The surface this minibinder covers on its target, a peptidase M15C domain-containing protein, is made of a helical stretch near the start of the chain and several neighboring strands. The binder spans it with an opening loop, a first helix, a connecting loop and a second helix.

Target sequence: MSLNREQAAFLQHVAELIRKAPEYGLLLTAGELYRTPEQQALHIKNGRSKTMNSRHLDRMAVDLNFFEIGPDHSLKLVYDGDGVRRLGAFWESLDPANRWGGNWSSFKDTPHFERGKSPGSPSAVA

Starting binder: MPDFTNLSDEQLDRAFQSYIGLRRLIVRAKRQGMSGVEALEEVAREMARKISEAVQESEERKAR

Folding the sequences together gives this model.
């Protein structure tokens, strides 16, 4: 699958995530997107990177902020909770390549949503 | 989408801030040349429509 097709799938899934969030009592706001190869080249040109970061080049990612919608419709910035965990599971249900940082075993990064290489690709690792 | 019915001024401001955040994400994705930004734009249009409807409904109630 081409990089353009992977980016389109990624952004389609981000749109689905944003639509889904209110069903779990959340609103999402924009955070950082992970870079295209062109943006990575600019970081190398600026001396911020000495080598290729293949993880950045192989992944599509976004960081999002969660606001919990209270019973009085108030909004509170949150980092975890039932709604956040349900949203992370929803993200991973959309595609085998989707990873939510809240499920990482060493340390959790709940704002982080990414699309990596599919485990079912011809070169998938164990 | 959030239900914006009977929102206070604070709640409406928070809904609008969420919309602005989505618009900023769209701008970033376009500047990076990403394919598929139209999916985000459709969500933004729906959010804007619901916010406008909530404001219009509130103004109509006050005019009774």
């Amino acid at each position: 699958m081409s990089l353009n097709r992977e980016q389109a799938a990624f952004l389609q899934h981000v749109a689905e995530l944003i639509r889904k969030a209110p069903e779990y009592g959340l609103l999402l706001t924009a955070g950082e997107l992970y870079r295209t190869p062109e943006q990575q080249a600019l970081h190398i040109k600026n001396g911020r990177s000495k080598t290729m970061n293949s993880r950045h080049l192989d992944r599509m990612a976004v960081d999002l902020n969660f606001f919990e919608i209270g019973p009085d419709h108030s909004l509170k910035l949150v980092y975890d909770g039932d709604g956040v965990r349900r949203l992370g599971a929803f993200w991973e249900s959309l595609d085998p390549a989707n990873r939510w940082g809240g499920n990482w075993s060493s340390f959790k990064d709940t704002p982080h949503f990414e699309r990596g290489k599919s485990p079912g690709s011809p070169s998938a690792v164990a | 989408m959030p239900d914006f019915t009977n929102l206070s001024d604070e709640q409406l401001d928070r809904a609008f801030q969420s919309y602005i955040g989505l618009r900023r994400l769209i701008v970033r994705a376009k500047r990076q040349g990403m394919s598929g930004v139209e999916a985000l734009e459709e969500v933004a249009r729906e959010m804007a429509r619901k916010i406008s409807e909530a404001v219009q409904e509130s103004e109509e109630r006050k005019a009774r």

All structures here are computed, and every stated effect on binding comes from a calculation rather than an experiment. Each design is made from, and compared with, the best one so far, called the template. Mutations are always in the binder, and target residues are marked as such.

What do R28Q+Q32M do in the first helix?

Result: The design is more likely to bind, by the model, and becomes the template. R28 hydrogen-bonded to the backbone of target G31, whereas Q28 bonds to the backbone of target L33 and rests against that residue. M32 keeps the old contact with target L33 and extends to Y34 and R59, although binder M34 loses target F10. A fuller fit around the leucine may explain the gain, but neither mutation is tried alone.

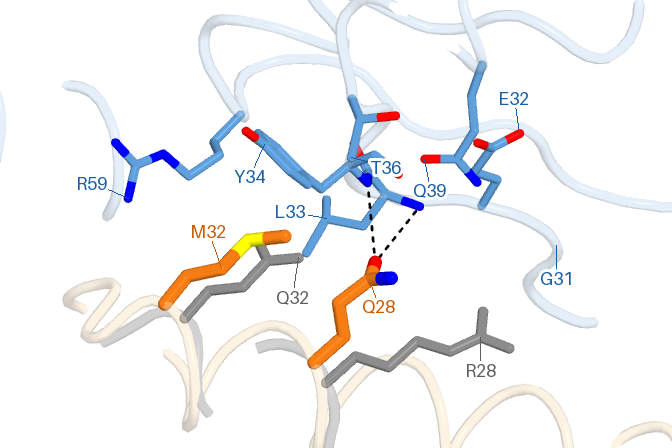
R28Q+Q32M near target G31, L33, Y34 and R59, with old side chains gray, new ones orange and target residues blue. Each close-up shows one of several predicted models, with close polar atoms joined by dashes; the text follows the consensus of the predictions, so the two can differ.

How does Q11N, in the first helix, compare?

Result: It comes out ahead in the prediction and is carried forward. Q11 hydrogen-bonded to the backbone of target H73. The shorter N11 keeps that bond and adds one to the backbone of target L75, which plausibly outweighs losing the salt bridge between binder E42 and target R19.

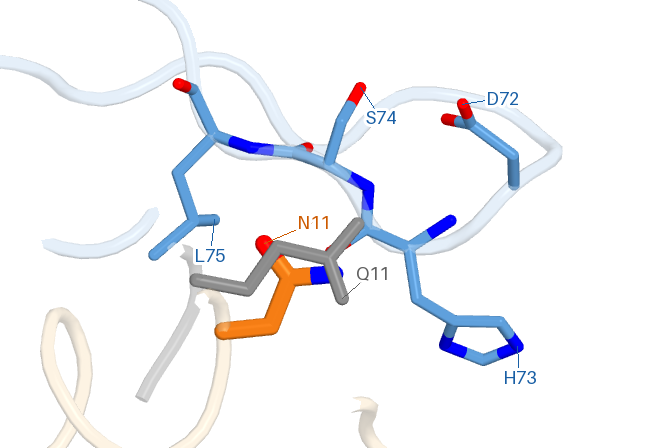
Q11N beside target H73, S74 and L75.

What follows from A29K+V37K, one in each helix?

Result: The design is far less likely to bind, by the model, and is dropped. Both original residues lay at the fringe of target L11, with A29 also near target L33. Long, charged lysines probably suit this nonpolar patch poorly, but no reliable arrangement of the complex emerges to confirm it.

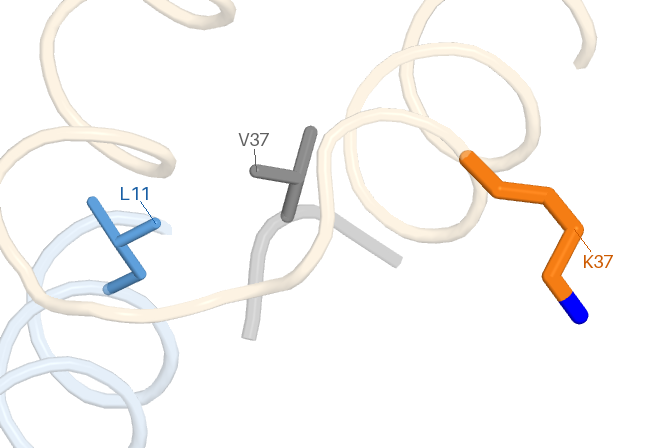
V37K laid onto the template's pose, beside target L11.

What about S35Q+A39Y, in the connecting loop and second helix?

Result: The prediction is about level, so the template stays. Q35 loses serine's hydrogen bonds to target N4 and Q7 but keeps the backbone-to-backbone bond with target A8. Y39 meets target Q12 as alanine did, so the ring finds no new partner.

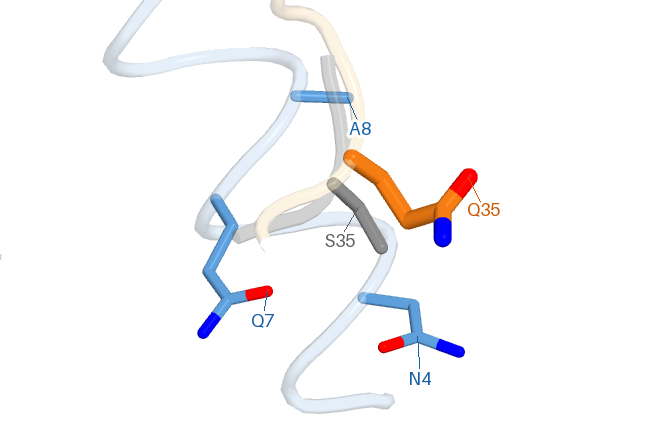
S35Q beside target N4, Q7 and A8.

How do P2E+L7R+L22M+L25D fare in the opening loop and first helix?

Result: The design falls far behind in the prediction, with no dependable placement on the target, and is discarded. P2 lay against target P22, L7 against target H73, and L22 only grazed target I18. L25 sat among target A30, L33 and V62, where burying an aspartate should be costly. That makes L25D a natural suspect, though the other mutations may share the blame.

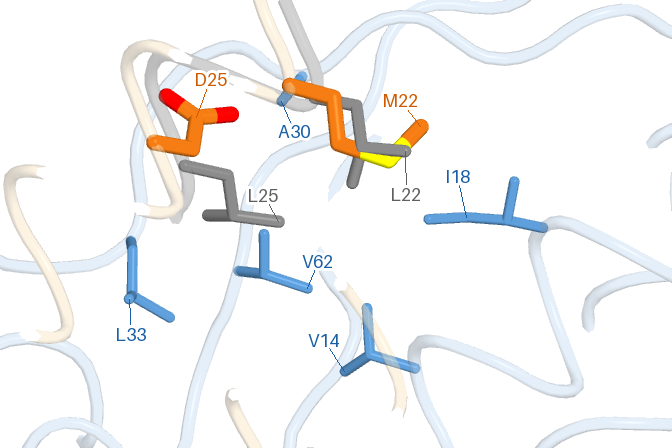
L22M and L25D laid onto the template's pose, near target I18, A30, L33 and V62.

What does G21A do in the first helix?

Result: Predicted binding is essentially unchanged, and the mutation is left out. Glycine only skimmed target T29 and A30, while the new methyl group settles against A30. Elsewhere, binder N6, N11 and M34 pick up target H73, L75 and M60, respectively. Added contacts evidently need not bring a gain.

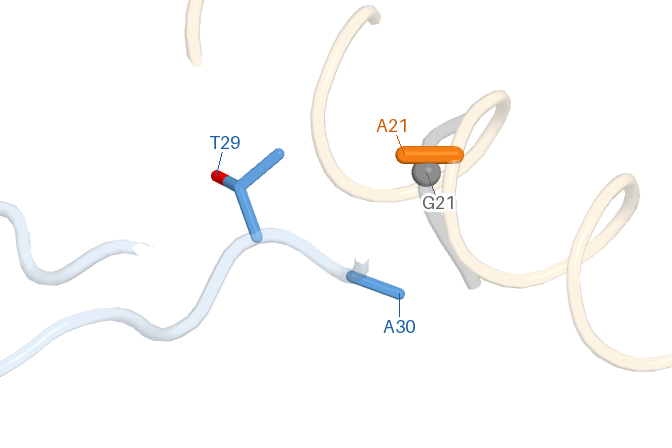
G21A beside target T29 and A30.

How do R14Y+M32I, both in the first helix, compare?

Result: The design is less likely to bind, by the model, and is set aside. Y14 lies against target L75 just as arginine did. I32 keeps target Y34 but loses methionine's contact and backbone hydrogen bond with target R59. The shorter, branched side chain may lack the reach, although R14Y could also contribute.

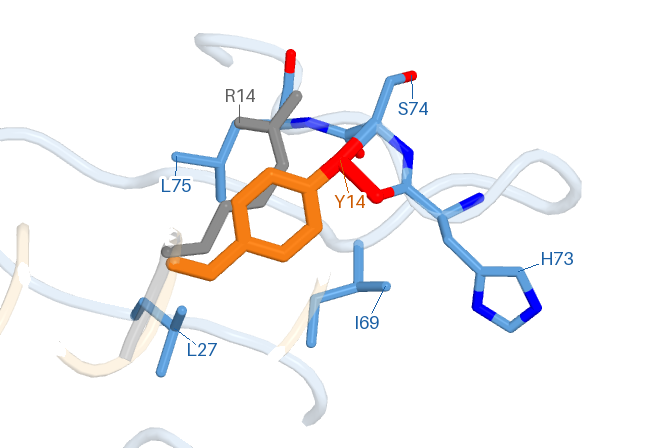
R14Y near target L27, I69 and L75, with the old binder laid onto the new pose.

What is the effect of F4Y in the opening loop?

Result: This design comes out behind in the prediction, so F4 stays. Phenylalanine leaned on target L27, whereas tyrosine makes no lasting contact with the target. The only difference is a hydroxyl group, which may be awkward to accommodate beside a nonpolar surface.

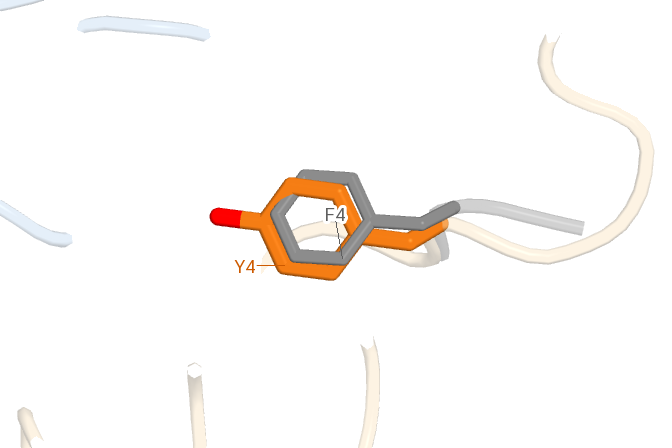
F4Y, with the old binder laid onto the new pose and no target residue near enough to draw.

What do L7F+N11T+G21A+R31Q do to the opening loop and first helix?

Result: Together they make the design more likely to bind, by the model, and it becomes the template. F7 keeps leucine's contact with target H73, and T11 trades asparagine's backbone hydrogen bonds for a place against target L75. A21 meets target A30, position 31 stays clear of the target, and binder S18 gains a hydrogen bond to target T29. G21A alone was neutral, which suggests the other mutations matter, but their shares cannot be separated.

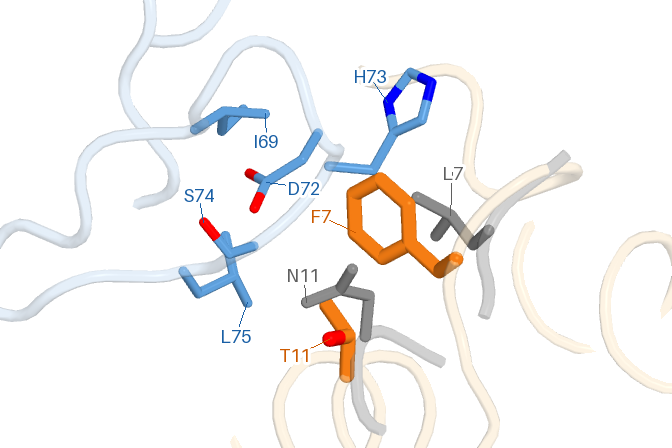
L7F and N11T near target I69, H73, S74 and L75.

What happens with S35R+A39H, in the connecting loop and second helix?

Result: The prediction puts this design far behind, and it is not kept. S35 engaged target N4, Q7 and A8, and A39 touched target Q12, but the mutant has no trustworthy modelled complex. Glutamine and tyrosine were tolerated here, so bulk alone is an unlikely cause. Arginine's positive charge is one possibility.

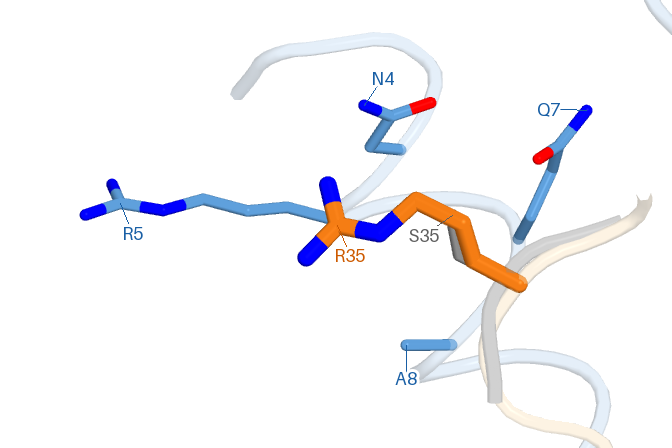
S35R laid onto the template's pose, near target N4, R5, Q7 and A8.

How do M1S+N6R+A21L+A29S fare in the opening loop and first helix?

Result: By the model, binding becomes much less likely, and the template stands. S1 loses a marginal contact, R6 leaves target H73, and S29 remains peripheral. L21 meets target T29 in place of A30, while binder S18 loses its bond to that threonine, and F7 and T11 lose target H73 and L75. A leucine crowding a spot suited to glycine or alanine could cause this wider loosening, as could R6.

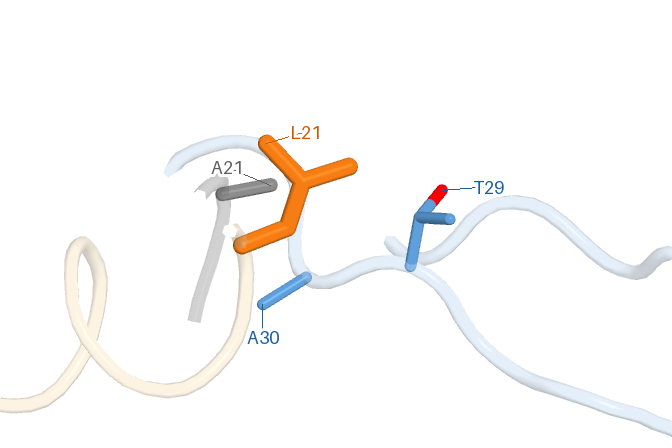
A21L beside target T29 and A30.

What does P2W do in the opening loop?

Result: The design moves ahead in the prediction and becomes the template. Proline touched target P22 and I69, while tryptophan covers target P22 and I18. Binder F4 regains target L27 and F7 reaches target I69, though A21 slips off target A30. The broad ring probably shields more nonpolar surface and helps seat the whole loop.

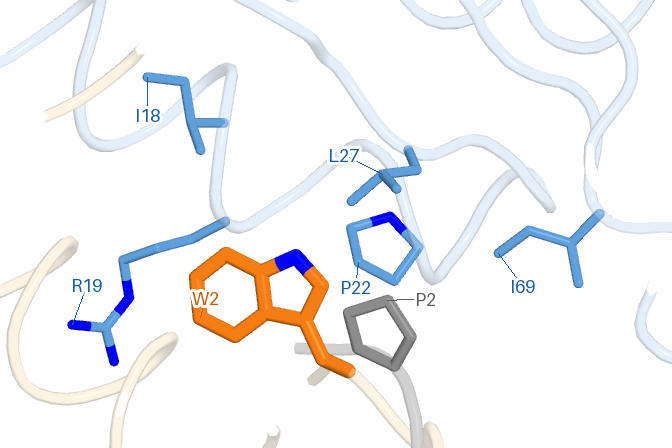
P2W near target I18, P22, L27 and I69.

What comes of A15T+L22R+L25Y+M34L, in the first helix and connecting loop?

Result: This design is far less likely to bind, by the model, and is dropped. A15 and L22 made only glancing contacts, but L25 nestled among target A30, L33 and V62, and M34 against target Q7, L11, L33 and M60. Tyrosine may overfill its site, and arginine brings charge near target I18. With no credible placement to inspect, the cause stays open.

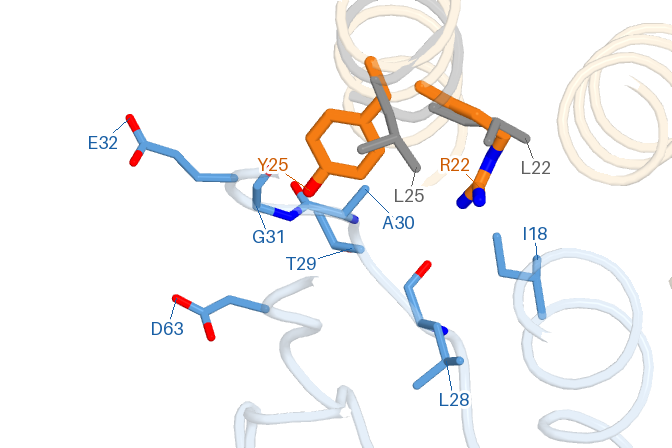
L22R and L25Y laid onto the template's pose, near target I18, A30 and G31.

How does N6G, in the opening loop, compare?

Result: The prediction hardly moves, and N6 is retained. Asparagine rested against target H73, while glycine hydrogen-bonds to it through the backbone. One interaction seems to stand in for the other.

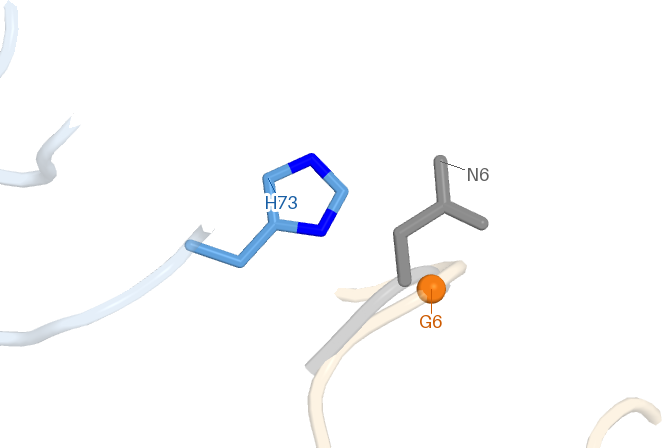
N6G beside target H73.

What about M32P+V43L, one in each helix?

Result: The pair comes out behind in the prediction and is not adopted. L43 keeps valine's contacts with target A15 and I18 and adds R19, but P32 gives up methionine's hold on target L33 and R35. Nearby, binder Q28 gains hydrogen bonds while M34 and S35 lose contacts. Proline lacks a backbone NH and may distort the helix end, though its effect is not isolated.

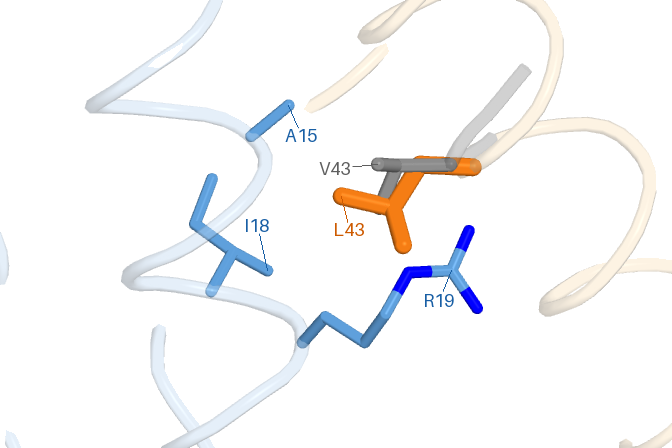
V43L beside target A15, I18 and R19.

What is the effect of S35L in the connecting loop?

Result: The design is about as likely to bind, by the model, and S35 stays. Like glutamine earlier, leucine drops the hydrogen bonds to target N4 and Q7 while still touching N4 and keeping the backbone bond to target A8. Serine's hydroxyl therefore appears dispensable.

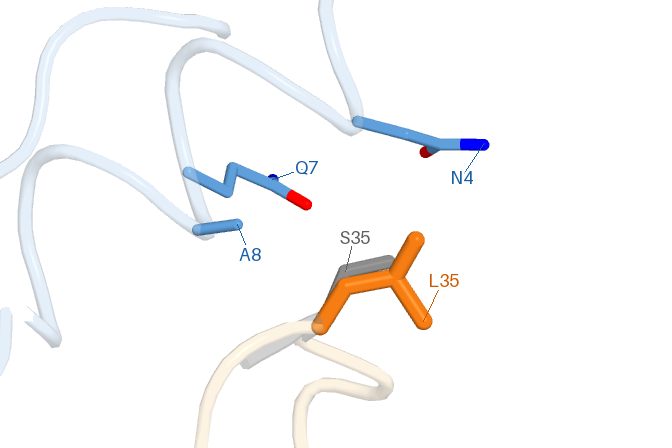
S35L beside target N4, Q7 and A8.

The best design overall is the template formed by P2W, which is far more likely to bind than the start, by the model, and has a confidently predicted interface. It carries P2W+L7F+Q11T+G21A+R28Q+R31Q+Q32M.

Final binder: MWDFTNFSDETLDRAFQSYIALRRLIVQAKQMGMSGVEALEEVAREMARKISEAVQESEERKAR

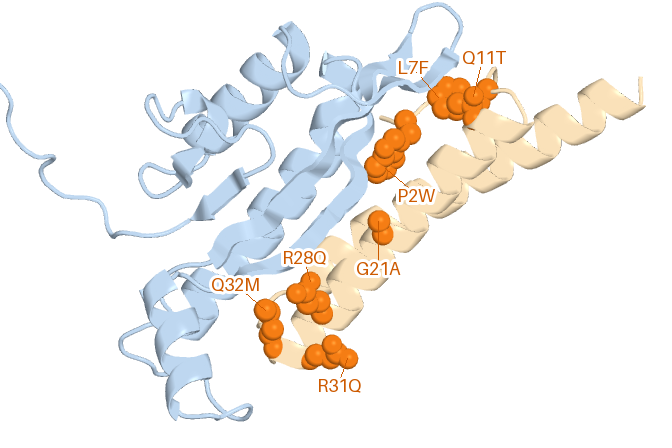
The final complex, with the target pale blue, the binder pale orange and side chains that differ from the start as orange spheres.

The predictions favor a binder that covers this target's nonpolar patches with well-fitted side chains. In the opening loop, that means tryptophan at 2 over target I18 and P22, phenylalanine at 4 on target L27, and a hydrophobic residue at 7 by target H73. The first helix does best with a compact polar residue at 11 beside target L75, a small one at 21, and L25, Q28 and M32 gathered around target L33, while S18 hydrogen-bonds to target L28 and T29.

Binder M34, V37, L40 and V43 cover the target's helical stretch, and E46 pairs with target R19, though none of these is tested alone. Positions 6 and 35 tolerate some substitutions. The predictions argue directly against tyrosine at 4. From combined mutations, they also suggest avoiding bulk at 21, aspartate or tyrosine at 25, isoleucine or proline at 32, arginine at 6 or 35, and new charges against the nonpolar patches.